The target is the ATP-dependent Clp protease proteolytic subunit from bacteria.

Target sequence: MIIPTIIEKNVGYDIFSRLLKDRIIFVGGREGEVDTASATMIIAQLLYLDAEDSEREINLYINSPGGLVTAGLAIYDTMQFIKAPITTICMGQAMSFGAVLLAAGSKGKRYALPHARIMIHQPLIWGGGISGQVTDIEIESNELRKNKEHLLDILAHHTGQDKEKIRQDSERNYYMSAQEAKAYGLIDEVLDLKK

Starting nanobody, numbered sequentially along the chain: QGQLVESGGGLVQPGGSLRLSCADAGDYVSHYTMAWYRQAPGKERELVARILTVGLTLYADFVKGRFTISRDNAKSTLYLQMNSLKPEDTAMYYCARDTPLPDNKYYWGQGTRVTVSA

Computed backbone of the complex, before any changes:
Amino acid sequence: MIIPTIIEKNVGYDIFSRLLKDRIIFVGGREGEVDTASATMIIAQLLYLDAEDSEREINLYINSPGGLVTAGLAIYDTMQFIKAPITTICMGQAMSFGAVLLAAGSKGKRYALPHARIMIHQPLIWGGGISGQVTDIEIESNELRKNKEHLLDILAHHTGQDKEKIRQDSERNYYMSAQEAKAYGLIDEVLDLKK
Amino acid sequence: QGQLVESGGGLVQPGGSLRLSCADAGDYVSHYTMAWYRQAPGKERELVARILTVGLTLYADFVKGRFTISRDNAKSTLYLQMNSLKPEDTAMYYCARDTPLPDNKYYWGQGTRVTVSA
Repeated sequence: MIIPTIIEKNVGYDIFSRLLKDRIIFVGGREGEVDTASATMIIAQLLYLDAEDSEREINLYINSPGGLVTAGLAIYDTMQFIKAPITTICMGQAMSFGAVLLAAGSKGKRYALPHARIMIHQPLIWGGGISGQVTDIEIESNELRKNKEHLLDILAHHTGQDKEKIRQDSERNYYMSAQEAKAYGLIDEVLDLKK
Repeated sequence: QGQLVESGGGLVQPGGSLRLSCADAGDYVSHYTMAWYRQAPGKERELVARILTVGLTLYADFVKGRFTISRDNAKSTLYLQMNSLKPEDTAMYYCARDTPLPDNKYYWGQGTRVTVSA
């Protein structure tokens, strides 16, 4: 992937570094996925901007299919830890942990563009599944259940929805339009494209 | 901190236009989500339009494409262009720094009066 560079007042920036000066952070790695490397970069940017000015809002742009639960939780915890208000904006998709991060923005500052798609579902295992002896499978399954309960609690907290309703809705992929996500409590407003 | 000073209000006939301005000595316009609110006599203040720091906008349903919020960061000025005005738009209009932080106080201007009548 080639990252565009720009020159402004005799200083060269890659486009993401230039947008960071405007307190804009993008969620996801090369393909929008939340992994350990991309989470570390997002966390570093959150901590930097909060230290620079904890009273100015940070803009977190989300176009992500989600990713690793532990990486997502690291971003989530950092969002709750810092003092600066966080505006979350879904531009395209906020799927899985992307939806969790979208909902975790500061109250009243969670947005989506009109054609955004938002989806919640329970944690799943990528790749070839779980392998090993019965005990190995049980250990991994129990860890997955614990993650599921944590995510349900987080979503209930930020949406105001009943935890059991979220459990039922997220049993399978539960897709929403921007307006449906607003009604669900994942966002506060749908933004206008013009005017 | 800074001061927000609204101007551009006045008396206008139905169907007319006004452009409200909000001057900001405190440099809030370029650094914060900004908004216009209005308050008719005997009513609570209500959101008219909001502009995020990144330039994306949100309008109240009653605006119906008649109003446009904008800003000029170089002049530290927020604008509200109001077209196709109706008597129902009669109110005191306020510029505000729009922050949802707990215990954070809204910083309001003094307001500018808009009256729409024949």

All complexes here are modeled, so structures and binding outcomes alike are predictions rather than measurements.

## Design 1

Grafting R to T at position 50 and L to Y at position 101 onto the starting nanobody loosens its predicted grip. Originally, binder R50 grazes target G108 and Y111, and binder L101 grazes target P85. The variant has no reliable pose to explain the loss. The start remains the template, meaning the best design so far.

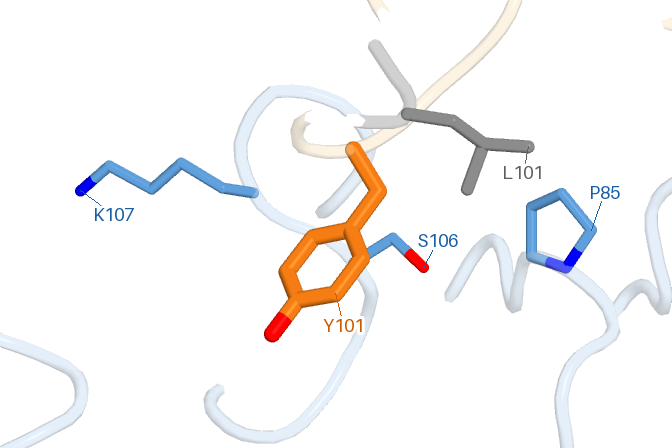
L to Y at position 101 near target P85, S106 and K107, with the old side chain gray, the new one orange and target residues blue. Here and below, any dashes link polar atoms that lie close in one sampled model; only those that persist from model to model count as bonds in the text.

## Design 2

Consider T to F at position 57 with D to E at position 103, which greatly improves predicted binding. Binder F57 keeps the backbone hydrogen bond to target D192 and adds packing along D192 through K195, while binder L58 gains target Y111 and L191. Position 103 makes no stable contact either way, so the ring is the likelier cause. Both substitutions enter the template.

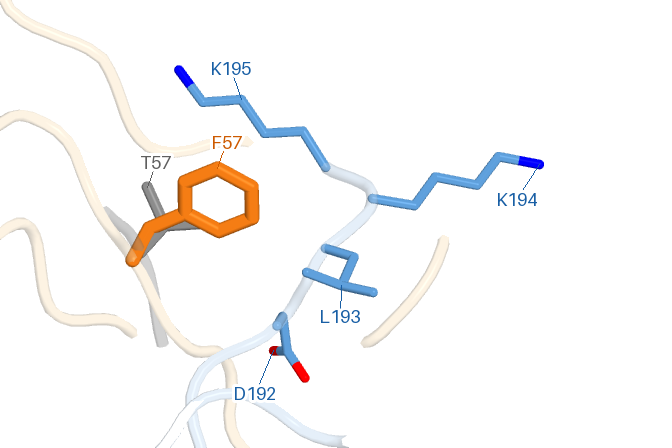
T to F at position 57, with target D192 through K195.

## Design 3

For the variant with P to K at position 102, predicted binding stays about the same. Neither side chain engages the target consistently, and the template keeps proline.

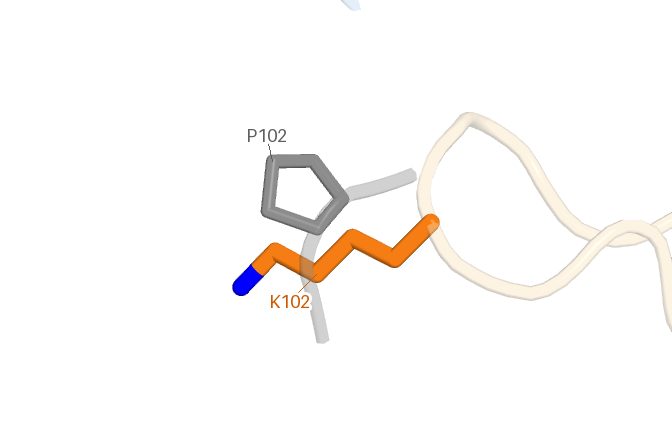
P to K at position 102, with no target residue close enough to draw.

## Design 4

Predicted affinity after Y to N at position 32 stands far below the template's. Binder Y32 lies against target R56, whereas asparagine hydrogen bonds to the target E57 backbone. Binder V54 also loses target N59. The new bond apparently cannot replace a broad ring against arginine.

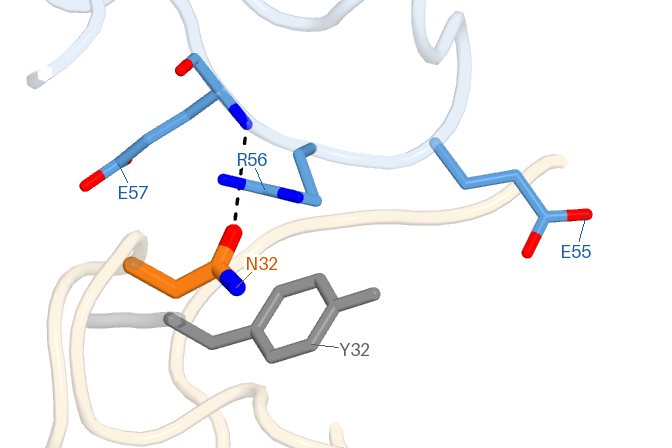
Y to N at position 32, with target E55, R56 and E57.

## Design 5

Under L to F at position 56, P to G at 100 and L to T at 101, predicted affinity goes up. Binder F56 keeps target I89 and L191 and reaches M91 and L113, covering more hydrophobic surface. Binder G100 gives up proline's packing on target P85, binder T101 only brushes the target, and binder V54 loses target Y61. Credit cannot be divided here, and all three carry forward.

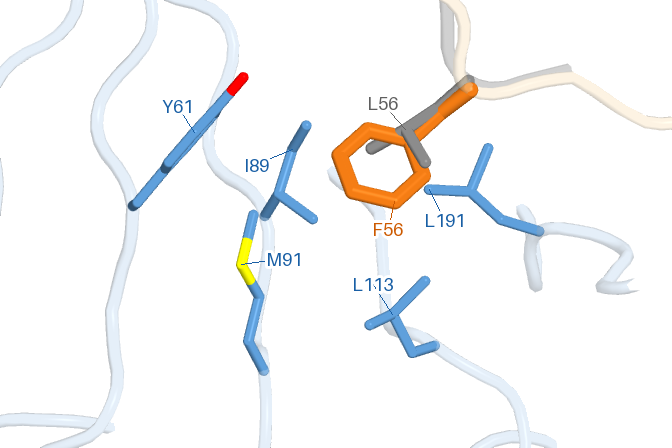
L to F at position 56, with target I89, M91, L113 and L191.

## Design 6

Grafting F to L at position 57, Y to R at 59 and D to Y at 98 onto the template weakens its modeled grip. The backbone bonds to target D192 survive, but packing along target D192 through K195 disappears. Binder R59 gains a salt bridge to target D192, while binder Y98 replaces the bridge to target K109 with packing. The lost rings at 57 and 59 plausibly outweigh these gains.

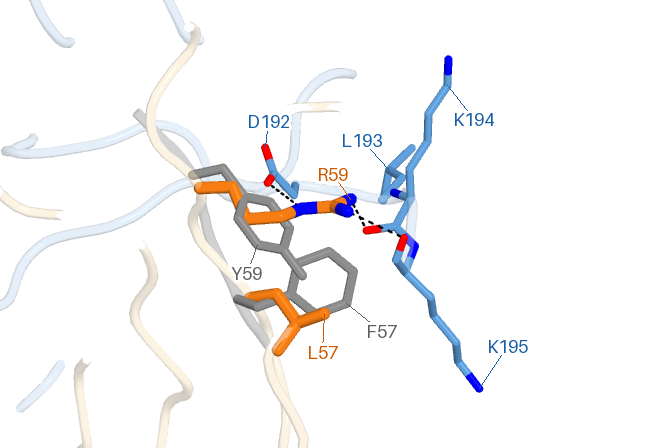
F to L at position 57 and Y to R at 59, with target D192 through K195.

## Design 7

Consider L to E at position 52, T to Q at 53 and L to M at 58, which sharply worsens predicted binding. Both template leucines cover target Y111 and L191, and binder T53 hydrogen bonds to target N59. Burying a charge there could be costly, but the variant cannot be placed confidently enough to tell.

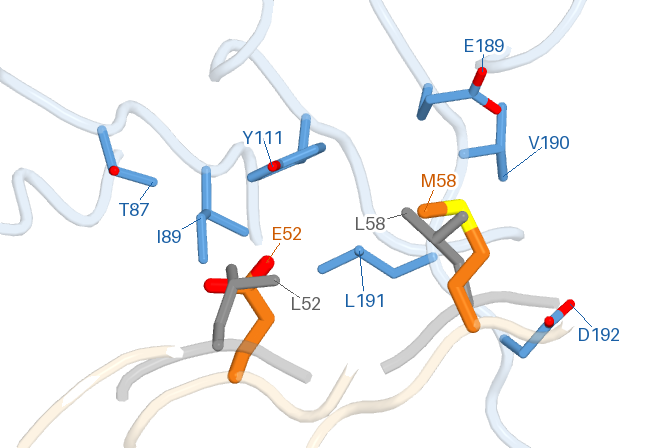
L to E at position 52 and L to M at 58, with target I89, Y111 and L191.

## Design 8

With T to Q at position 33, R to N at 50 and F to T at 57, predicted binding deteriorates. Binder Q33 adds hydrogen bonds to target T87 and Y111, while position 50 loses its bond to that tyrosine. Binder T57 exchanges ring packing for a bond to the target K194 backbone. The added polar contacts seem insufficient compensation.

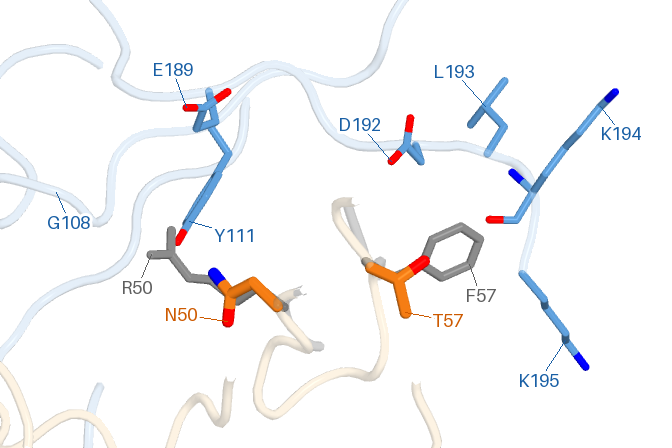
F to T at position 57 and R to N at 50, with target Y111 and D192 through K195.

## Design 9

Computed affinity after F to R at position 56 and F to Y at 57 falls far below the template's. No dependable pose emerges. Arginine seems ill suited to target I89, M91, L113 and L191, though the tyrosine could also contribute.

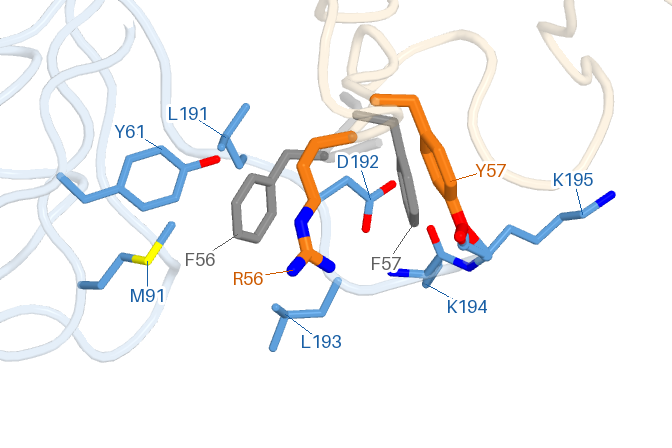
F to R at position 56 and F to Y at 57, with target M91 and L191 through K195.

## Design 10

Under P to K at position 102, predicted affinity rises. Proline only skims target K107, but lysine hydrogen bonds to the target backbone at M79 and I82 and rests on A84 and P85. Binder Y32, F56 and N104 gain contacts with target E55, Y61 and K107, respectively.

This substitution is neutral in design 3, so the intervening changes, perhaps the flexible binder G100, may let the loop reach. K102 joins the template.

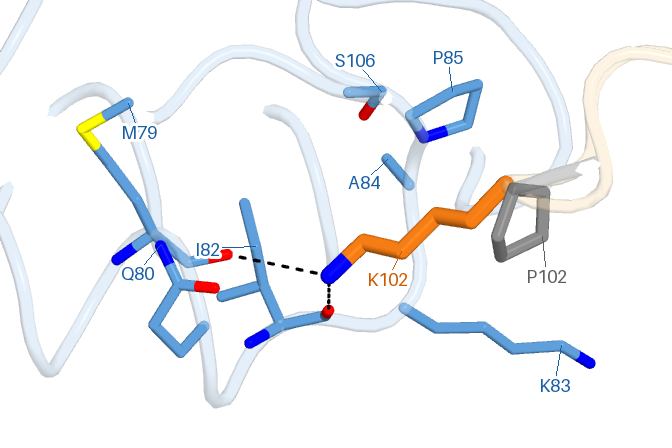
P to K at position 102, with target M79, I82, A84 and P85.

## Design 11

Grafting L to I at position 58, Y to V at 59 and D to K at 98 onto the template loosens its predicted hold. Binder I58 keeps leucine's partners, but position 59 loses packing on target K195, and position 98 loses its salt bridge to target K109. Either loss could matter.

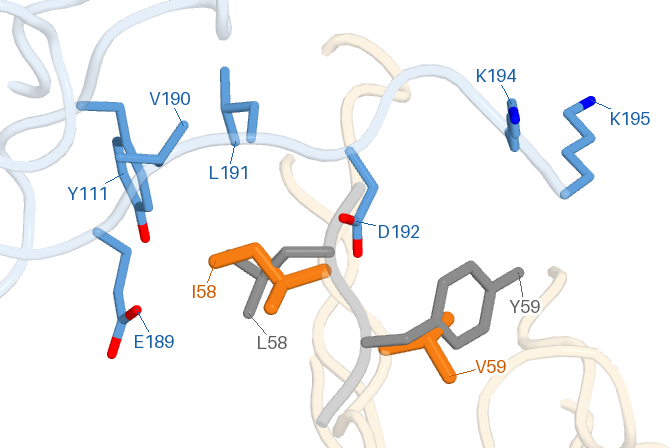
L to I at position 58 and Y to V at 59, with target Y111, L191 and K195.

## Design 12

Consider H to R at position 31 with L to F at 52, which makes predicted binding much worse. Binder R31 still meets target R56, and binder F52 still meets target Y111 and L191. Binder T53 stops packing against target E57, but the contacts hardly explain so large a drop.

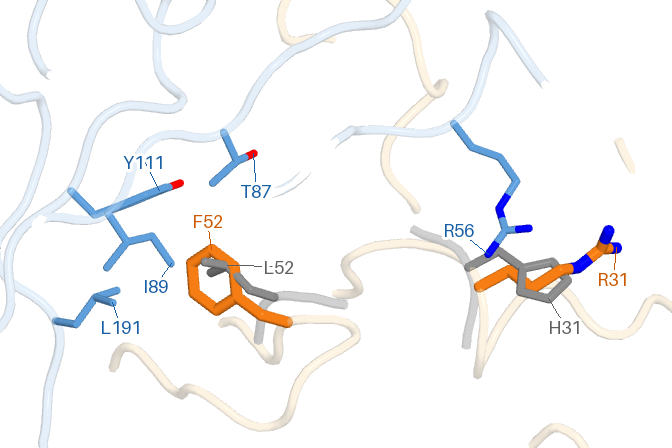
L to F at position 52 and H to R at 31, with target R56, Y111 and L191.

## Design 13

For the variant with H to R at position 31 and F to L at 56, predicted binding is essentially unchanged, and the template stays. Binder R31 retains target R56, while binder L56 keeps only target I89 and L191. Unless the effects cancel, both are tolerated. That points to binder F52 in design 12 and suggests the loop substitutions matter in design 5.

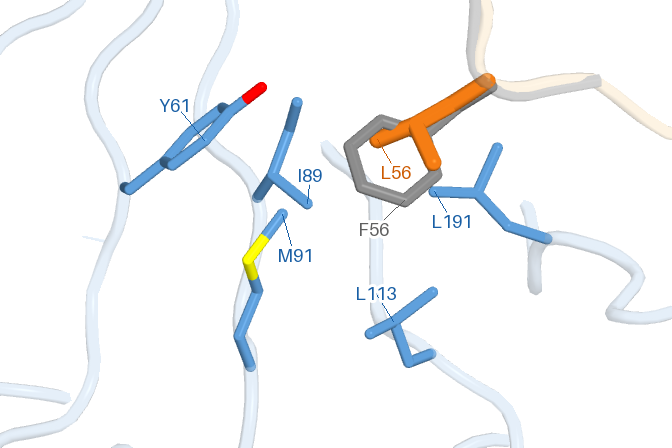
F to L at position 56, with target Y61, I89, M91, L113 and L191.

## Design 14

Expected affinity after T to I at position 101 and K to F at 102 stands far below the template's. Neither new residue holds a contact, and binder Y32 and N104 lose target E55 and K107, respectively. Phenylalanine's side chain cannot donate lysine's hydrogen bonds, a likely part of the cost.

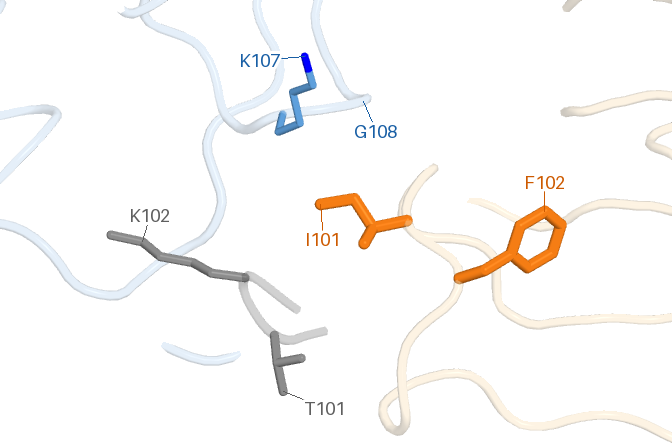
K to F at position 102 and T to I at 101 near target K107 and G108, with the old binder overlaid on the new pose.

## Design 15

Under Y to R at position 32, F to D at 57 and D to Y at 98, predicted affinity drops steeply. The pose is uncertain, but charge repulsion is plausible: arginine replaces the ring beside target R56, and aspartate replaces the ring beside target D192. The salt bridge partner of target K109 is also removed.

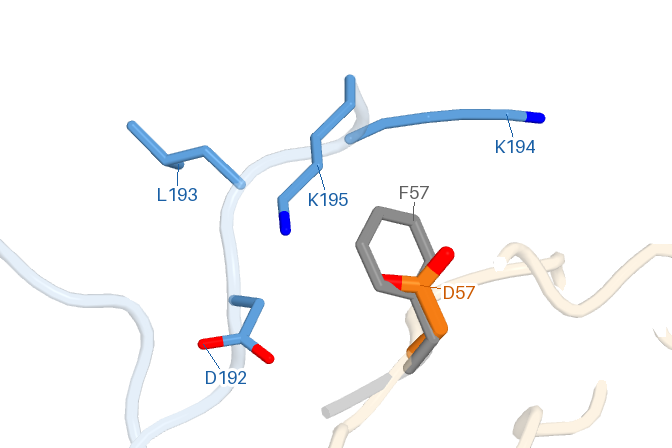
F to D at position 57, with target D192 through K195.

## Design 16

Grafting F to T at position 57, L to A at 58 and T to R at 101 onto the template greatly weakens its modeled grip. Binder T57 retains only the backbone bond, A58 loses leucine's packing, and R101 remains peripheral. Binder F56 and K102 also shed contacts, suggesting that the smaller side chains unsettle the wider interface.

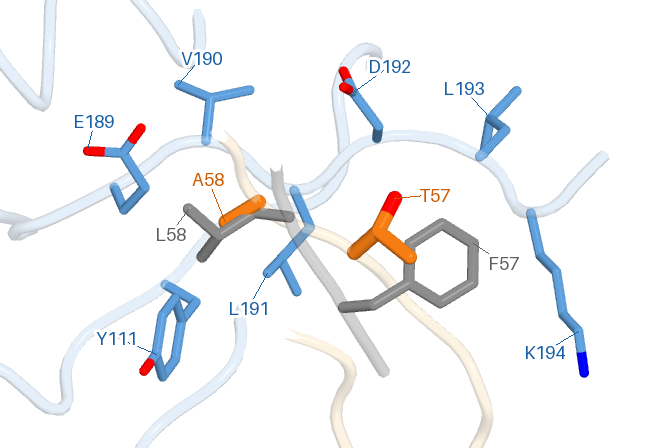
F to T at position 57 and L to A at 58, with target Y111 and E189 through K194.

## Design 17

Consider T to N at position 101, which worsens predicted binding. Both residues lightly touch target P85 and K109, so their own contacts offer no explanation. Binder Y32 loses its bond to the target E55 backbone, hinting at an indirect effect.

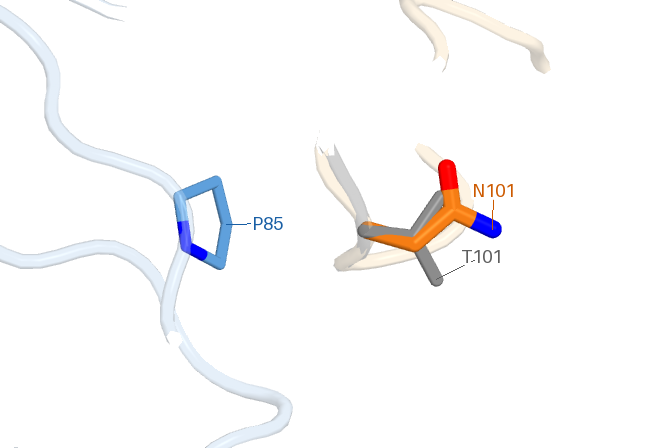
T to N at position 101, with target P85.

## What the predictions favor

Design 10 ranks best overall, with predicted binding far above the start. It carries F56, F57, G100, T101, K102 and E103.

Final sequence: QGQLVESGGGLVQPGGSLRLSCADAGDYVSHYTMAWYRQAPGKERELVARILTVGFFLYADFVKGRFTISRDNAKSTLYLQMNSLKPEDTAMYYCARDTGTKENKYYWGQGTRVTVSA

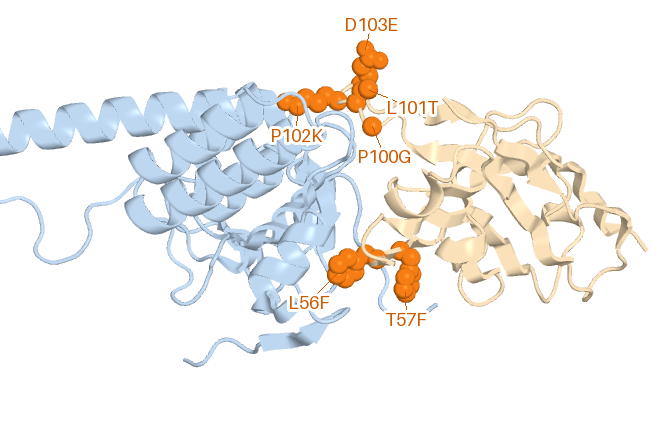
The final complex, with the target pale blue, the binder pale orange and side chains that differ from the start as orange spheres.

The predictions favor a largely hydrophobic CDR2. Binder F57 and Y59 lay rings along the target's D192 to K195 tail while their backbones bond to it. Binder L52 and L58 cover target Y111 and L191, and position 56 appears to accept phenylalanine or leucine.

Around that core, the models prefer binder Y32 against target R56, binder D98 paired with target K109, and binder K102 bonding to the target backbone from a loop containing G100 and T101. They disfavor losing the ring at 32 and, judging from combined substitutions, shrinking 57 through 59, enlarging 52, or placing charge at 52, 56 or 57. Trading aromatic packing for extra polar contacts does not pay in these predictions.